# Editing a minibinder against a Spirochaetales pyrophosphokinase

The surface covered by this 72-residue minibinder was mostly loops, mixing exposed hydrophobic side chains with charged and polar ones. It belonged to 2-amino-4-hydroxy-6-hydroxymethyldihydropteridine pyrophosphokinase from Spirochaetales, or possibly one domain of that enzyme.

Target sequence: MPVVVLGLGSNKSLCIKNKVLSSDNILNKACSELKKHIKELRCSSIYITKPLYMEEQSDFFNMVVLGDYSGSPRELLNLIHIIEAKYGRDRSLETFKGPRTLDIDIELFGDITVNDNSLSNPLFIPHPLMSERQFVLIPLLEILNNSAESIIDKQKYAQMLSKLQDQGVRLWKSSRKH

Starting binder: MARRPGAPVIVYRQRREGDKWVVTAYPPRAGEPPRERTIEGPRENVEAYFSIFAREAYRRGADAEFIWEDDQ

Folding the sequences together gives this model.
Amino acid sequence: MPVVVLGLGSNKSLCIKNKVLSSDNILNKACSELKKHIKELRCSSIYITKPLYMEEQSDFFNMVVLGDYSGSPRELLNLIHIIEAKYGRDRSLETFKGPRTLDIDIELFGDITVNDNSLSNPLFIPHPLMSERQFVLIPLLEILNNSAESIIDKQKYAQMLSKLQDQGVRLWKSSRKH
Amino acid sequence: MARRPGAPVIVYRQRREGDKWVVTAYPPRAGEPPRERTIEGPRENVEAYFSIFAREAYRRGADAEFIWEDDQ
């Protein structure tokens, strides 16, 4: 059963019937949904990053999850789209710009490489920007450092992280007053 | 305060080098170094990356512009 690594992100709250679901709560709920389909799922802490060039743009919240998945990469992508839609995302109406309540990217899928260049539904595994993103590498290494022996080579990802200059990714500290 | 029009632009320049493509991202601020990436295969592989690059620019607070150097 391949080990999968997913990156979850949010920079928009979801408002339904006068209730607000904040980005951190969306990520936690997405993690709970993924646990129904991915075995032994581990979820990282939540991290926050400010936009570098436009401070008026909403901050991004990110989490990484790791677990065992028995479906295909395309089945996993389909599951991802279902979960994203549950949290207010409508891909048929979206542009590439703008805030999103939930983004889920496939970072790794076992040892496979996927290079599907379909313009309507591209799929690239490993994620093409993974090695450049502290908001993926930092949470991934959190999971790997706190885990028993894993088949994922944590030294490889630690080396990737060490080559990056600081991107302002910080651990997010939630209020737990609910 | 209203959102500022004319968001900064990250320019992505694509050039062919032998059997691969080199995509160089040019940040909008002086002193920030450009970043190169190689993509193997046909032009269509590079085009399939544009949504990924555009989303990356957005997350940094910028717009993306794509320029094919071999078309000039």

The binder's helix lay across target F96, F124, P128 and L129 and reached toward F60 and F135, while its loops gathered around target Y53.

Structures and outcomes were computed rather than measured, with each edit's effect inferred from a model's scoring of the predicted interface. Every step edited the binder and was compared with the baseline, the best design up to then.

## Step 1: positions 37 and 56

R to I at position 37, with E to D at position 56, was superior by the score and became the baseline. On a binder strand, I37 gave up arginine's salt bridge to target E132 and only grazed target L129. In the helix, the shorter D56 kept both the packing on L129 and the salt bridge to target R133. Binder Y58 lost contact with target P99. These contacts did not explain the gain.

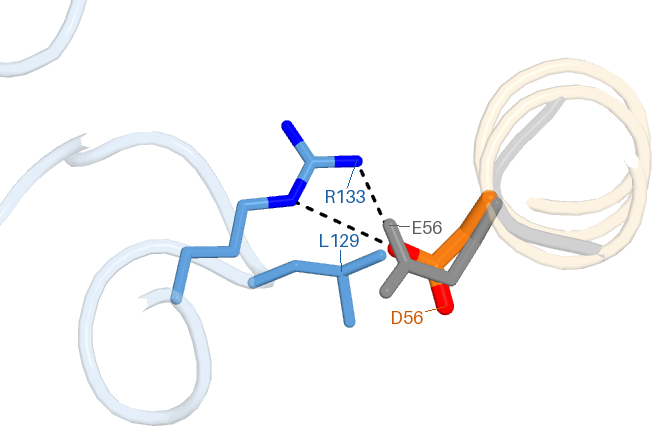
E to D at position 56 near target L129 and R133, with the old side chain gray, the new one orange and target residues blue. Here and below, any dashes link polar atoms that lie close in one sampled model; some don't hold up in repeat predictions, and the text doesn't count them.

## Step 2: positions 49 and 60

Y to F at position 49 and R to E at position 60 gave an inferior score. Without the hydroxyl, F49 still rested on target F124 and P128. At the helix end, E60 kept the backbone hydrogen bonds to target L52 and Y53 and added contacts with L52. However, a salt bridge between binder R35 and target E132 disappeared, a possible cost that could not be assigned to either edit.

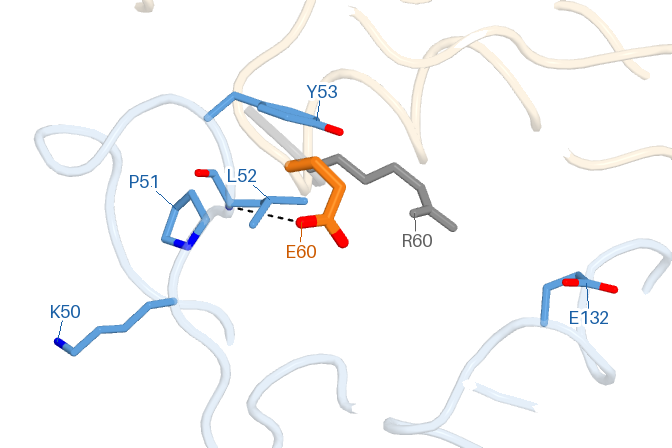
R to E at position 60, with target P51, L52, Y53 and E132.

## Step 3: position 59

Changing R to A at position 59 was inferior by the score. This helix arginine had packed against target F60 and F135 and hydrogen-bonded to target N62. Alanine reached only F60, and binder A54 also lost contact with target F96. The site probably rewarded arginine's combination of a long stem for the aromatic rings and a polar tip.

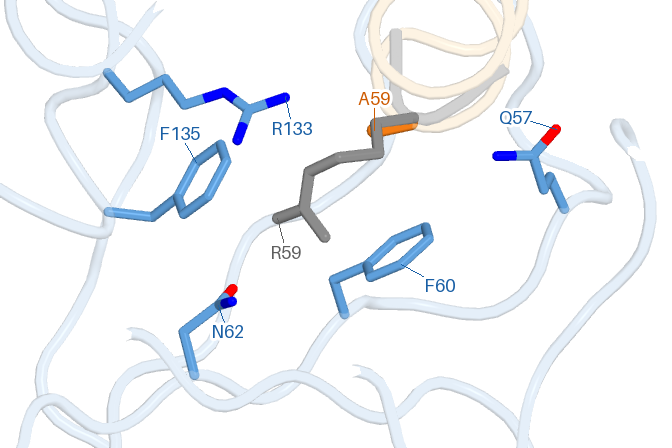
R to A at position 59, with target F60, N62 and F135.

## Step 4: positions 32 and 53

The score was inferior with E to S at position 32 and F to Y at position 53. The loop glutamate had both packed on and hydrogen-bonded to target Y53, whereas serine made no lasting contact. Binder R29 also lost its hydrogen bond to the target L52 backbone. The new helix tyrosine packed on target L129 as phenylalanine had, so the loop losses seemed the likelier cause.

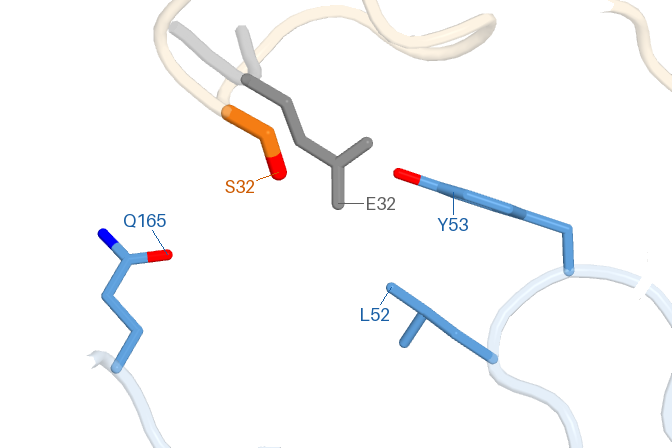
E to S at position 32, with target L52 and Y53.

## Step 5: positions 52 and 59

I to L at position 52, together with R to D at position 59, was far inferior by the score. The leucine kept target P128 and L129 and added H127. D59 formed a salt bridge with target R100 but lost F135 and N62. Nearby, binder R55 lost its hydrogen bond to target G98 and came near the like-charged target R89, while binder Y58 lost target N11 and F60. The new salt bridge apparently could not offset this wider disruption.

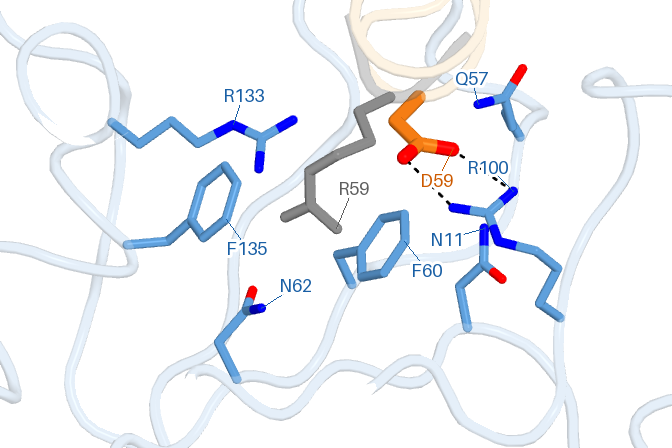
R to D at position 59, with target F60, N62, R100 and F135.

## Step 6: positions 3 and 44

R to A at position 3 and E to D at position 44 left the score essentially level, and the baseline stayed. Neither residue at loop position 3 held a steady contact, and both acids at helix position 44 merely brushed target N117. Binder Y58 regained target P99 without evident benefit.

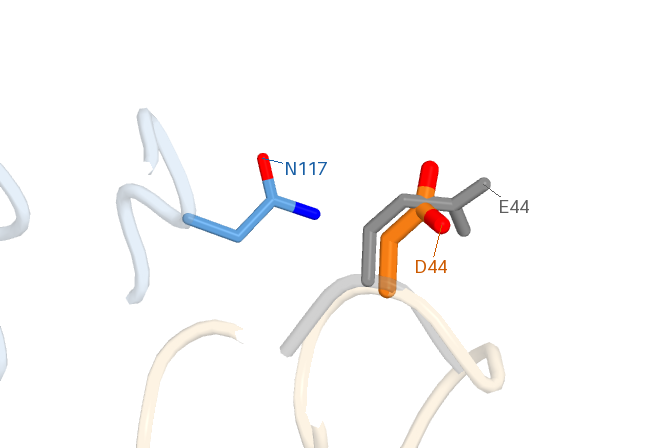
E to D at position 44, beside target N117.

## Step 7: positions 60 and 61

With R to D at position 60 and G to N at position 61, the design scored as far inferior and could not be placed reliably on the target. R60 had made backbone hydrogen bonds to target L52 and Y53, and G61 had lightly touched target P51, Y53, M54 and Q57. Glycine's small size and backbone freedom may have mattered at this helix exit, although it was not edited alone.

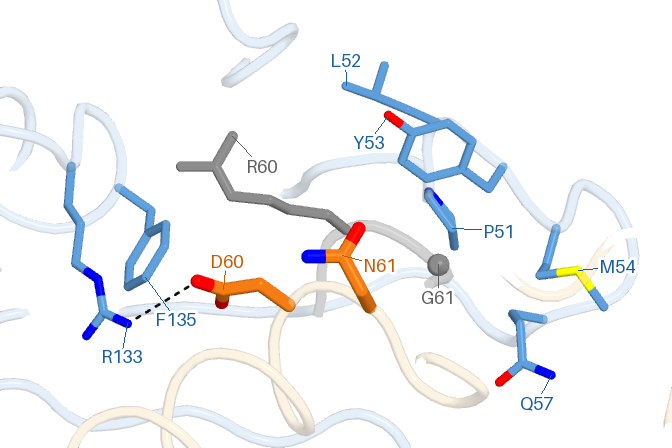
R to D at position 60 and G to N at position 61, with target P51, L52, Y53, M54 and Q57.

## Step 8: position 4

R to F at position 4 proved inferior by the score. In the baseline, this loop arginine packed on target M54 and hydrogen-bonded to target Q57. Phenylalanine instead lay against target E56 and Q57. A ring unable to replace the hydrogen bond was plausibly a poor match for these polar neighbors.

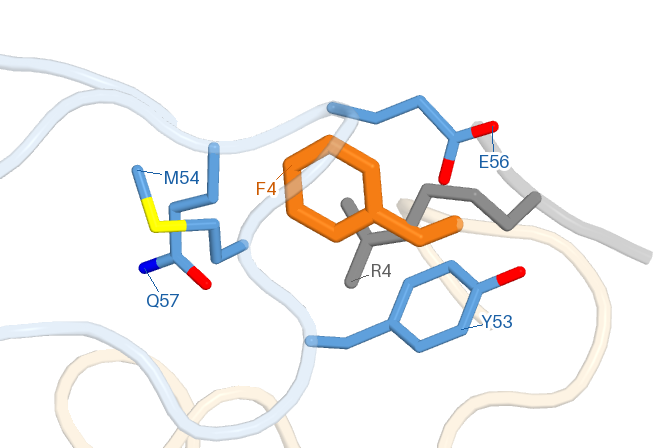
R to F at position 4, with target M54, E56 and Q57.

## Step 9: positions 32 and 58

A far inferior score followed E to R at position 32 and Y to R at position 58. R32 traded its contacts with target Y53 for packing on L52, and binder R29 lost its hold on both. In the helix, Y58 had fitted among target Q57, F60, K97 and G98 and hydrogen-bonded to N11. Arginine kept only contacts with Q57 and K97. Despite new contacts elsewhere, including a salt bridge from binder R55 to target D105, two contact clusters had thinned, which probably explained the drop.

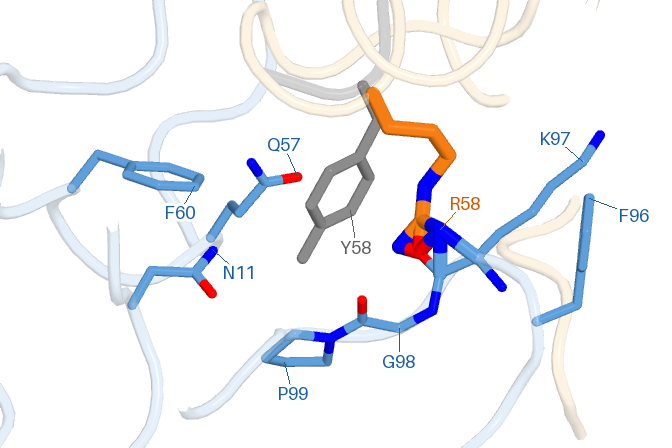
Y to R at position 58, with target N11, Q57, F60, K97 and G98.

## Step 10: position 37

By the score, I to E at position 37 was inferior. Isoleucine had just touched target L129, while glutamate put a negative charge close to target E132. Repulsion was the likely reason, since the other residues tried here were neutral or positive.

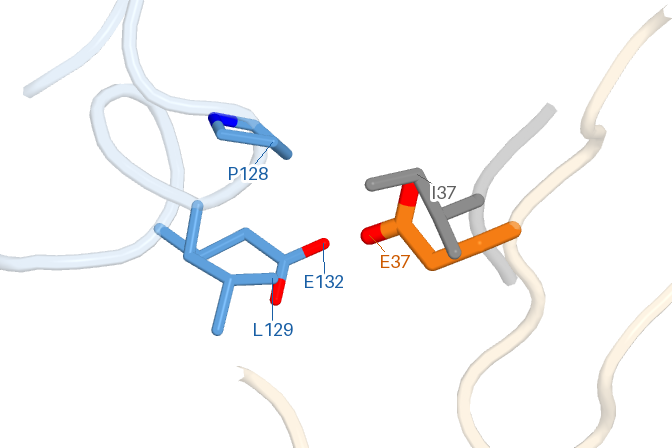
I to E at position 37, with target L129 and E132.

## Step 11: positions 58 and 60

Y to E at position 58, paired with R to S at position 60, scored as inferior. S60 preserved arginine's contacts with target L52 and Y53. E58 kept its backbone hydrogen bonds but lost target N11 and the packing on Q57 and F60. Binder S51, R55 and D63 also lost interactions with target F96, G98 and K97, respectively. Removal of the aromatic ring again looked the likelier cause.

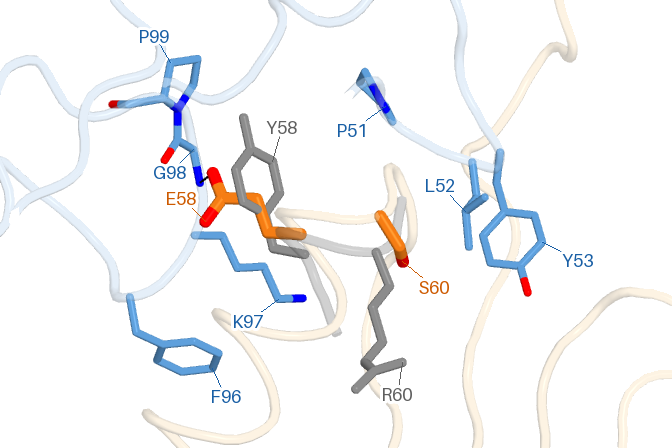
Y to E at position 58 and R to S at position 60, with target L52, Y53, K97 and G98.

## Step 12: positions 8 and 49

P to R at position 8 and Y to K at position 49 were far inferior by the score, leaving the binder's placement uncertain. The loop proline had rested on target Y53, and the helix tyrosine on target F124 and P128. Both edits put charge at hydrophobic contacts, and either could have been responsible.

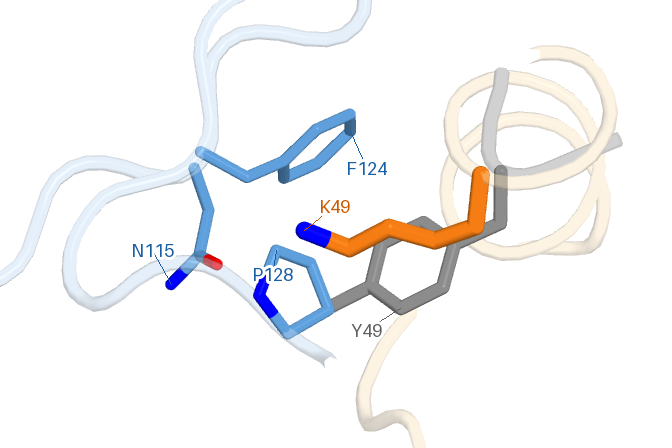
Y to K at position 49, overlaid on the earlier design's pose, with target F124 and P128.

## Step 13: positions 59 and 61

The variant with R to P at position 59 and G to S at position 61 was far inferior in score and had no trustworthy docked arrangement. Proline removed the side chain that had reached target F60, N62 and F135, and it lacks the backbone NH that a helix uses. Serine added bulk where glycine had skirted target P51, Y53, M54 and Q57. Either might have distorted the helix end.

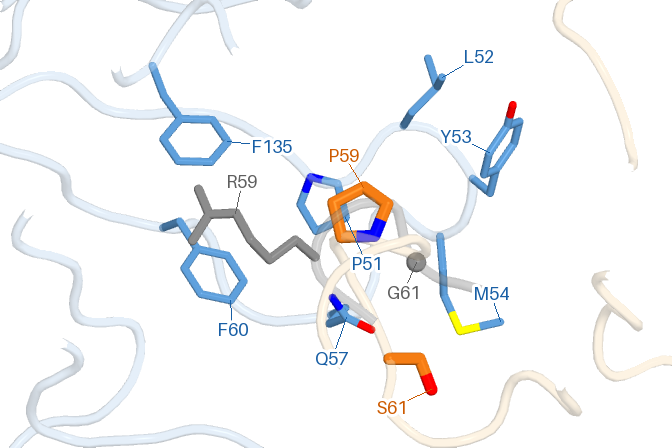
R to P at position 59 and G to S at position 61, overlaid on the earlier design's pose, with target Y53, Q57, F60 and F135.

## Step 14: position 49

Y to L at position 49 earned a superior score and was carried forward as the baseline. Leucine packed on target F124 and P128, just as tyrosine had, so the contacts alone did not explain the gain. A smaller, nonpolar side chain that favors helices may simply have fitted this patch more comfortably.

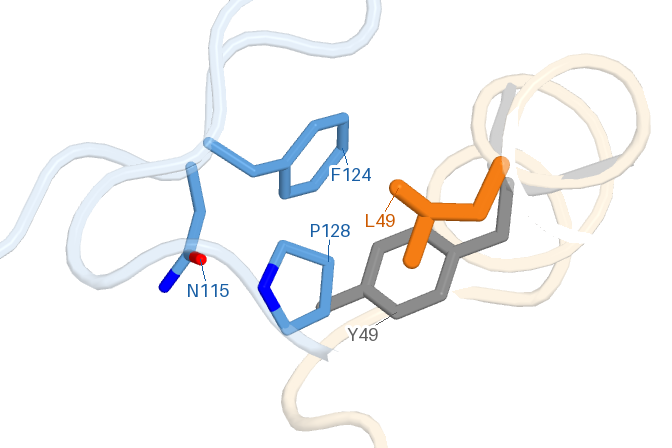
Y to L at position 49, with target F124 and P128.

## Step 15: positions 29 and 55

R to I at position 29 and R to L at position 55 were together inferior by the score. In the loop, I29 kept target Y53 but lost the hydrogen bond to the L52 backbone. In the helix, L55 still packed on target R100 but lost the salt bridge to D103 and hydrogen bonds to the F96 and G98 backbones. Binder Y58 also lost its bond to G98. These polar losses apparently outweighed any relief from removing a positive charge beside R100.

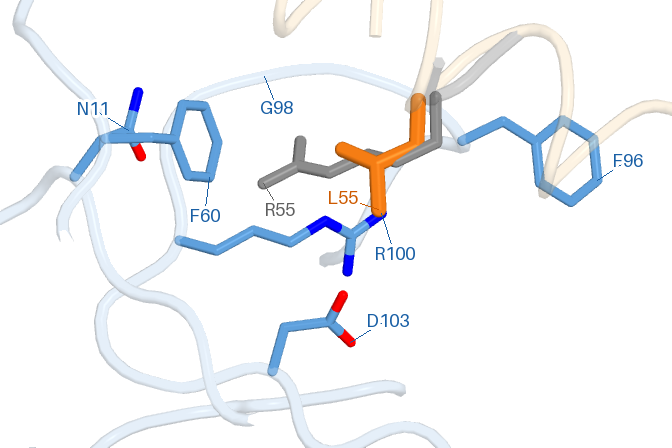
R to L at position 55, with target F96, G98, R100 and D103.

## Step 16: positions 37 and 55

I to Y at position 37, with R to K at position 55, was about equivalent by the score and was not kept. Y37 packed on target L129 and E132 and hydrogen-bonded to E132, which also gained a salt bridge from binder R60. K55 paired with target D103 and D105 but gave up arginine's backbone hydrogen bonds and packing on R100. Binder N45 lost target F124, and binder Y58 its bond to target G98. Gains and losses may have canceled.

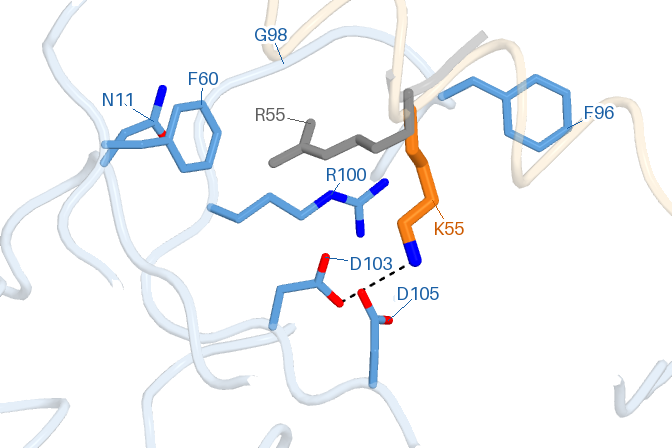
R to K at position 55, with target F96, G98, R100, D103 and D105.

## Step 17: positions 37 and 45

Combining I to Y at position 37 with N to T at position 45 was superior by the score, and both edits were kept. Tyrosine again extended the packing from target L129 to E132 and hydrogen-bonded to that glutamate, this time with binder R55 intact. In the helix, T45 kept asparagine's hydrogen bond to target N117 and packing on F124. The new tyrosine contacts offered a plausible explanation, but neither edit was tested alone.

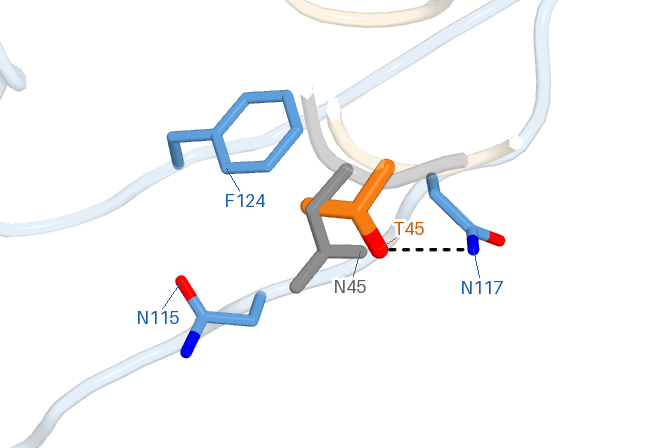
N to T at position 45, with target N117 and F124.

## The best design and what this target wants

The design from step 17 was the best overall, carrying Y37, T45, L49 and D56. It was far superior to the start by the score, with a confidently predicted interface.

Final binder: MARRPGAPVIVYRQRREGDKWVVTAYPPRAGEPPREYTIEGPRETVEALFSIFARDAYRRGADAEFIWEDDQ

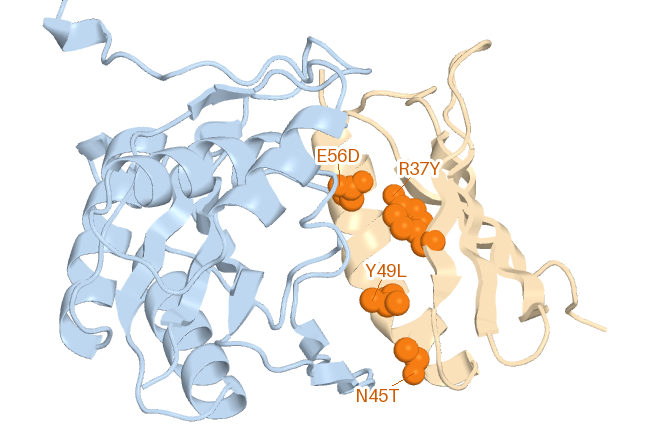
The final complex, with the target pale blue, the binder pale orange and side chains that differ from the start as orange spheres.

The predictions favored a helix that was largely nonpolar where it crossed target F124, P128 and L129, using binder A48, L49, I52 and F53. Leucine outdid tyrosine at position 49. Around that patch, the best design placed a small polar residue at 45 for target N117, a tyrosine at 37 for target E132, and a short acid at 56 for target R133.

Farther along, the predictions favored long or aromatic side chains that could both pack and hydrogen-bond. Binder R59, supported by a single edit, served target F60, N62 and F135. Paired edits pointed to binder Y58 for target N11, Q57 and F60, and to a positive residue at 55 for target D103. Around target Y53, the favored designs kept binder P8, R29 and E32, plus the backbone bonds from position 60, with G61 beside it.

The predictions disfavored an acid at binder position 37, phenylalanine at 4 and alanine at 59. The largest drops came with paired edits that replaced G61, put aspartate or proline at 59, arginine at 32 and 58, or positive charges at 8 and 49, so those combinations were the clearest ones to avoid.